Q: What surface does this minibinder cover on its target, a PIN domain-containing protein?
Target: MSRFTVVFDACCLYPAPLRDFLMELTTAELFRAKWTWAIHEEWTRNLLHNRPDLTREAVKRTCALMNRAAPDCLVEGYEHLIPVVELPDADDRHVLAAAIHARADAIVTFNLKDFPAAELGKFNVEAIHPDDFISYQFDLHEPAVVIAAQRCLHISAESTQRERRKAPGQNGESAQPFR
Starting binder: MILDKMLEFLETFFKNGFKLRVVLKFFIKILDKDEFTDLAERFKKIYDDDDIDNEELFEKVKELLKKYK

A: A largely helical, hydrophobic patch including P17, L18, F21, F110, F138 and L153, with acidic D131 and E142 alongside. The binder meets it with its first two helices and their connecting loop. All structures and binding outcomes here are computed, with no experiment behind them.

Q: How does the binder mutant K19R+K25E fare?

A: Predicted affinity is lower, so the starting design remains the current lead. In the loop, R19 keeps the backbone hydrogen bond to target D131, adds salt bridges to D131 and D132, and hydrogen-bonds to S135. In helix 2, E25 still lies against target F138, but the pose shifts. The edits' separate effects are unclear here.

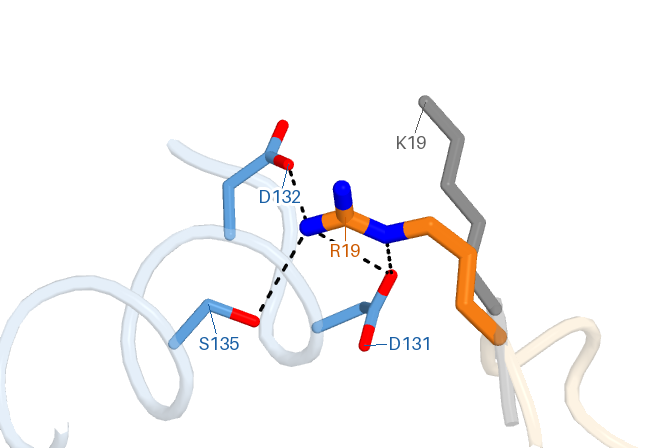
K19R beside target D131, D132 and S135, with the old side chain gray, the new one orange and target residues blue. Dashes in these pictures mark polar contacts in a single prediction; the text goes by what most predictions agree on, which may be fewer bonds.

Q: What about F9Y+F26D?

A: Computed binding goes down sharply, and no reliable pose emerges. F9, in helix 1, rests on target P17, F21, C152 and L153, and F26 on target F21, F138 and A149. Burying a hydroxyl or a charge there is probably costly, though either edit could be responsible.

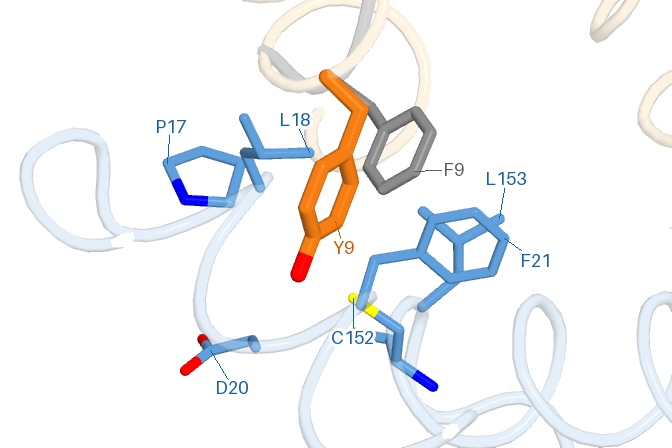
F9Y overlaid on the earlier pose, near target P17, F21, C152 and L153.

Q: And F26Y+F27D?

A: Predicted affinity is far lower, again without a trustworthy pose. Tyrosine adds a hydroxyl at F26's hydrophobic site. F27 only grazes target L153, so aspartate there might instead disturb the binder's own packing.

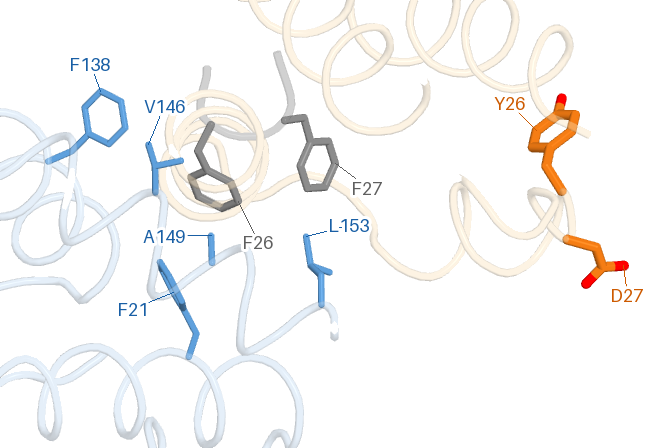
F26Y+F27D overlaid on the earlier pose, near target F21, F138, A149 and L153.

Q: What does F9L+F27I do?

A: Computed binding goes down. L9 keeps target P17 and L153 but loses F21 and C152, while I27 skims L153 as before. Leucine may be too small to replace the ring.

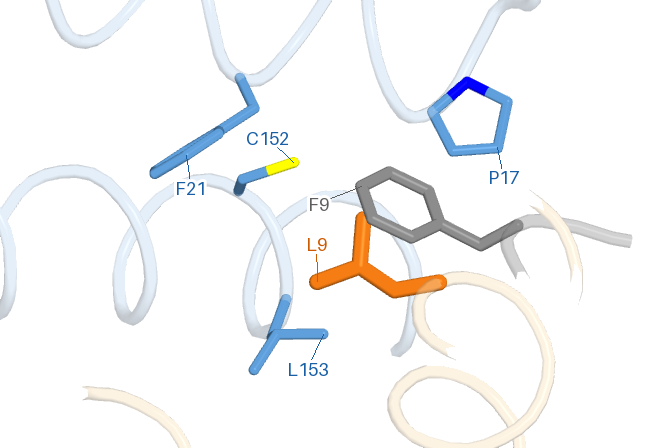
F9L with target P17, F21, C152 and L153.

Q: And K19R alone?

A: Predicted affinity is essentially unchanged, and the edit is not kept. Arginine again adds salt bridges to target D131 and D132, perhaps too exposed to water to pay off. That points to K25E as the earlier pair's liability.

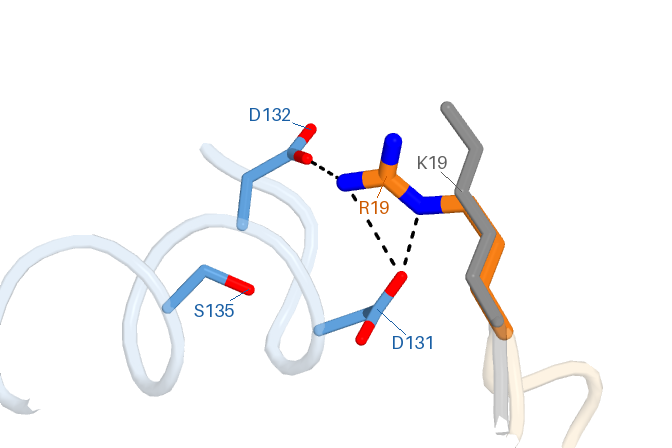
K19R with target D131, D132 and S135.

Q: What happens with F18R?

A: Computed binding drops steeply, and the binder cannot be placed with confidence. From the loop, F18 nestles among target L18, F110, P130, D131 and I134. That mostly nonpolar pocket probably accommodates a charge poorly, even with D131 nearby.

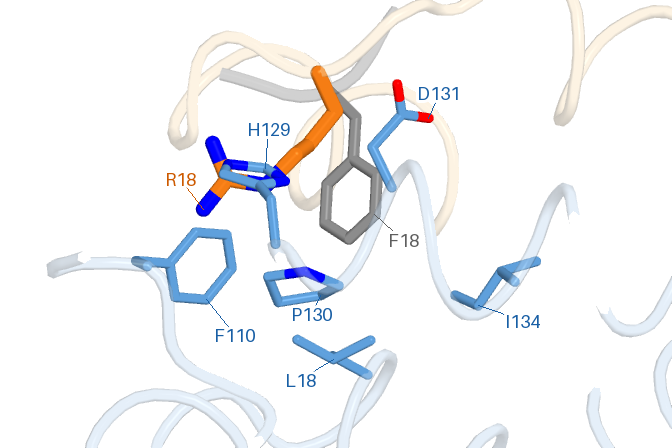
F18R overlaid on the earlier pose, near target L18, F110, P130, D131 and I134.

Q: How about K5N+V22R?

A: Predicted affinity is higher, making this mutant the current lead. In helix 1, K5 hardly reaches target L153, whereas N5 packs against it and hydrogen-bonds to its backbone. In helix 2, R22 only brushes target S135, where valine sat snugly. The new hydrogen bond is a plausible cause, but neither edit is isolated.

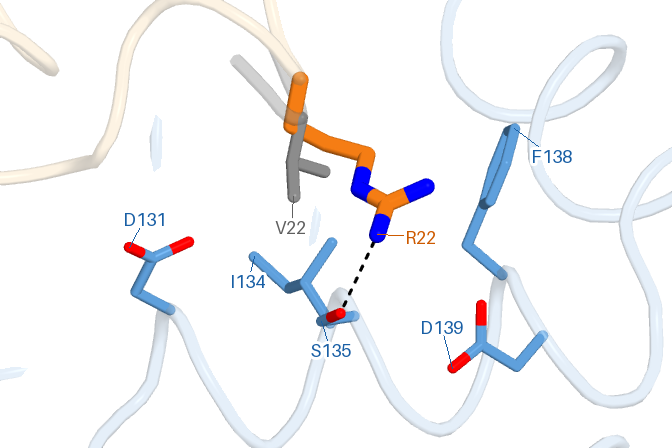
V22R near target D131, S135 and D139.

Q: What comes of T12R?

A: Computed binding goes down a long way, leaving no dependable pose. T12, in helix 1, sits against target P17, and a long, charged side chain likely suits that nonpolar spot badly.

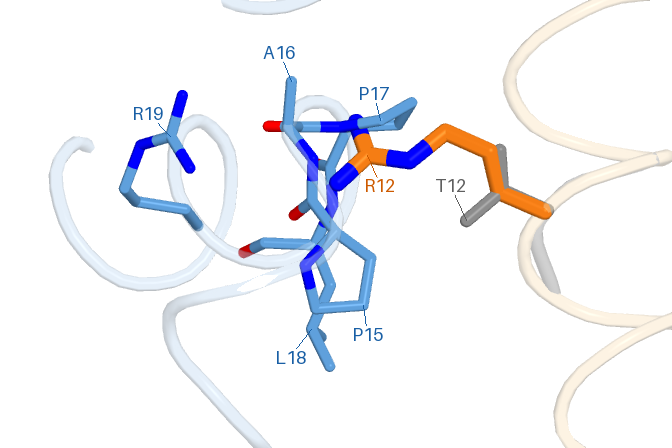
T12R overlaid on the earlier pose, near target P15, P17, L18 and R19.

Q: And T12M?

A: Predicted affinity is much higher, and this becomes the current lead. Where threonine touches only target P17, methionine spreads across P15, P17 and L18. Since arginine is also long, the benefit seems to come from reach combined with hydrophobicity.

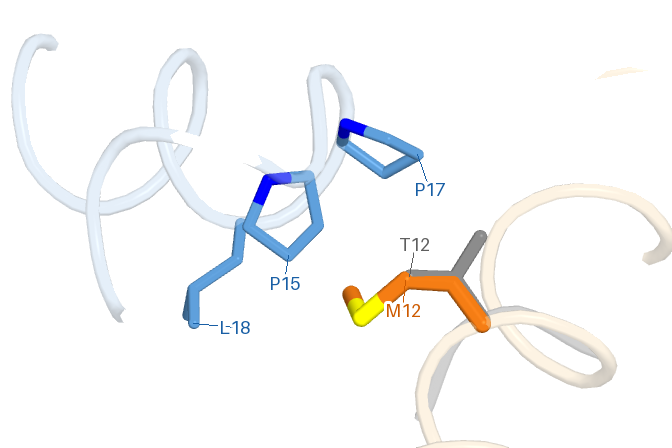
T12M with target P15, P17 and L18.

Q: What does K25E do by itself?

A: Computed binding falls sharply. Either side chain lies against target F138, but glutamate puts a negative charge near target E142, suggesting repulsion. Binder R22 also trades the salt bridge it now makes with target D131 for one with D139.

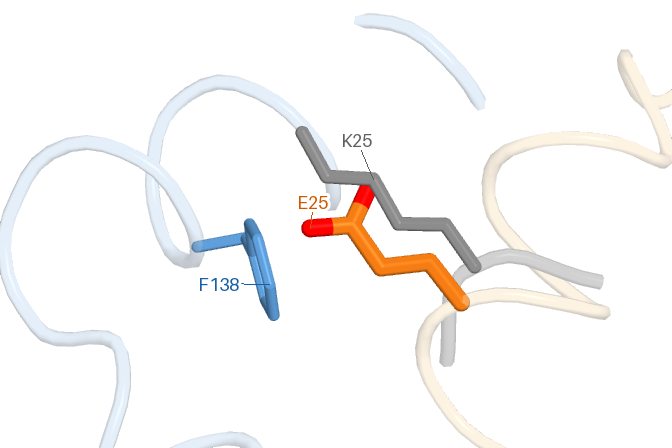
K25E against target F138.

Q: How does I2A+F9V do?

A: Predicted affinity is lower. I2, in helix 1, covers target L153 and H154, whereas A2 meets I155 in a shifted pose. V9 loses target C152 and S156 and scarcely reaches P17 and L153. Both edits remove bulk, probably loosening the fit.

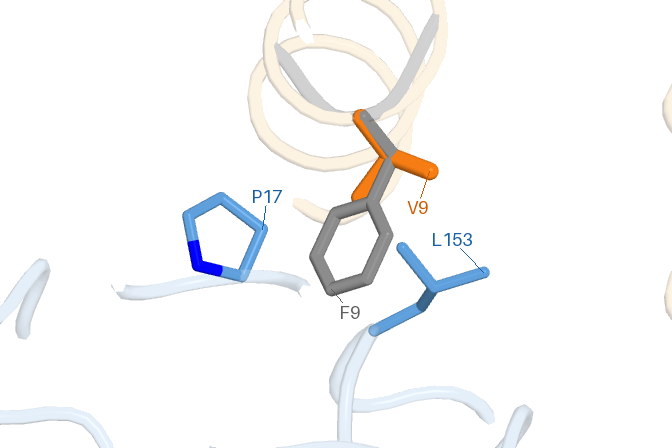
F9V near target P17 and L153, with the old binder overlaid on the new pose.

Q: And I2L+D34E?

A: Computed binding goes up, and both edits join the current lead. L2 covers target L153 and H154 just as isoleucine does. In helix 2, the longer E34 keeps aspartate's hydrogen bond to target Q150 and adds one to H154. Binder F13 and F26 also regain target F21. Extra reach may help, but the credit cannot be divided.

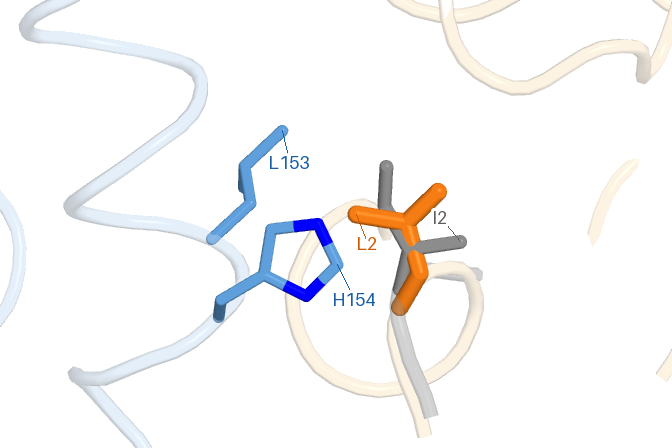
I2L against target L153 and H154.

Q: What about F18M+K25E?

A: Predicted affinity comes out lower. M18 holds target F110, P130 and D131 but loses L18, while E25 stays against F138. Because K25E is unfavorable alone, methionine's share is uncertain.

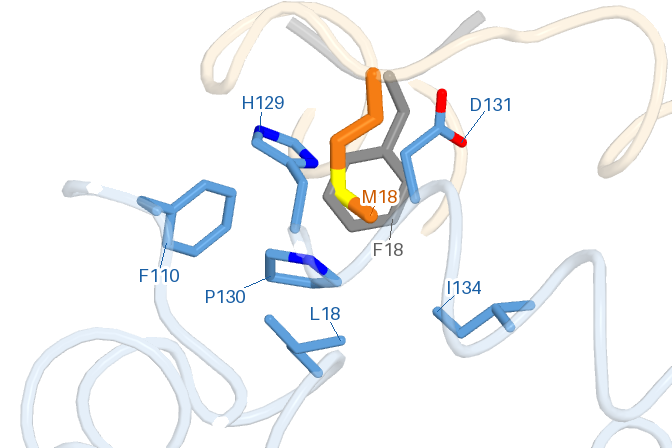
F18M among target L18, F110, P130 and D131.

Q: And F18M+Y68F?

A: Computed binding goes down markedly. M18 again loses target L18, and position 68, in helix 4, makes no lasting target contact with either ring. That suggests the pocket prefers phenylalanine, though Y68F could affect the fold. The contacts don't explain why this drop exceeds the previous one.

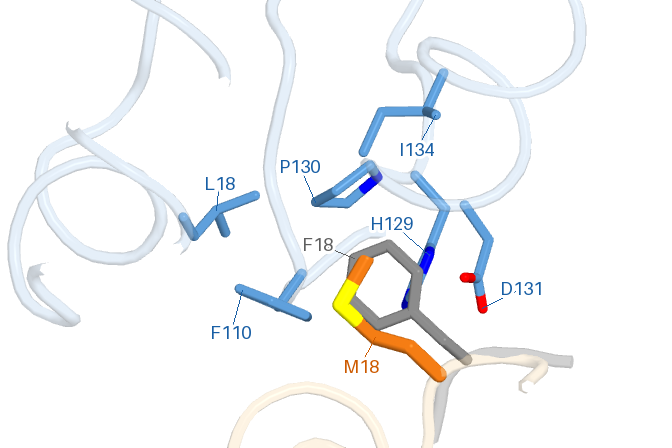
F18M with target L18, F110, P130 and I134.

Q: What does M1S change?

A: Predicted affinity stays about level, so the edit is left out. At the binder's tip, M1 has no stable target contact and S1 merely grazes target A157, probably too little to matter.

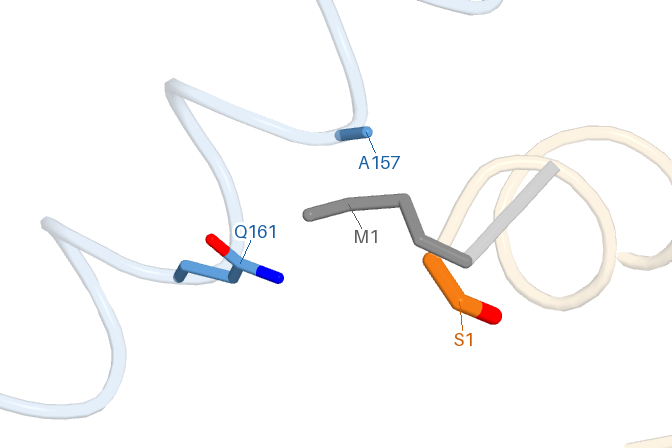
M1S near target A157 and Q161.

Q: Which design is best overall?

A: The one carrying I2L+K5N+T12M+V22R+D34E, with a confidently modelled interface and far higher predicted affinity than the start.
Final binder: MLLDNMLEFLEMFFKNGFKLRRVLKFFIKILDKEEFTDLAERFKKIYDDDDIDNEELFEKVKELLKKYK

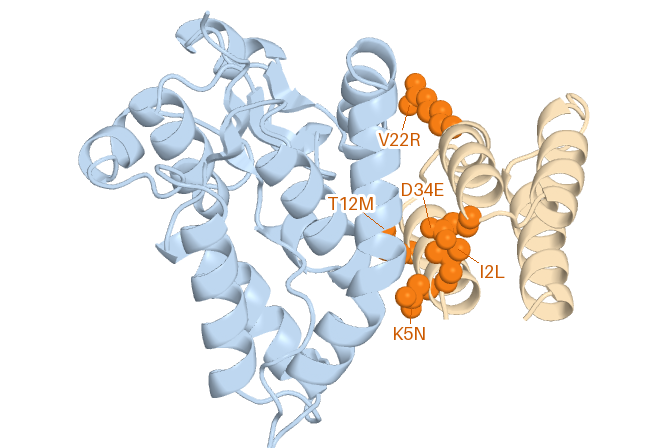
The final complex, with the target pale blue, the binder pale orange and side chains that differ from the start as orange spheres.

Q: What does this target want from a binder?

A: The predictions favor a hydrophobic center: binder F9 over target P17 and L153, F18 in the pocket by target L18 and F110, and F26 against target F21 and F138. Position 12 does best with a long, nonpolar methionine, the clearest single gain.

At the rim, they favor keeping lysine at binder position 25, near target E142. The best design also has L2 and N5 on target L153, R22 paired with target D131 and D132, and E34 reaching target Q150 and H154, although those edits only appear in pairs.

Avoid arginine at binder positions 12 and 18 and glutamate at 25. On the evidence of paired edits, also avoid smaller or more polar replacements for the central phenylalanines. Extra salt bridges, as at position 19, need not raise predicted affinity.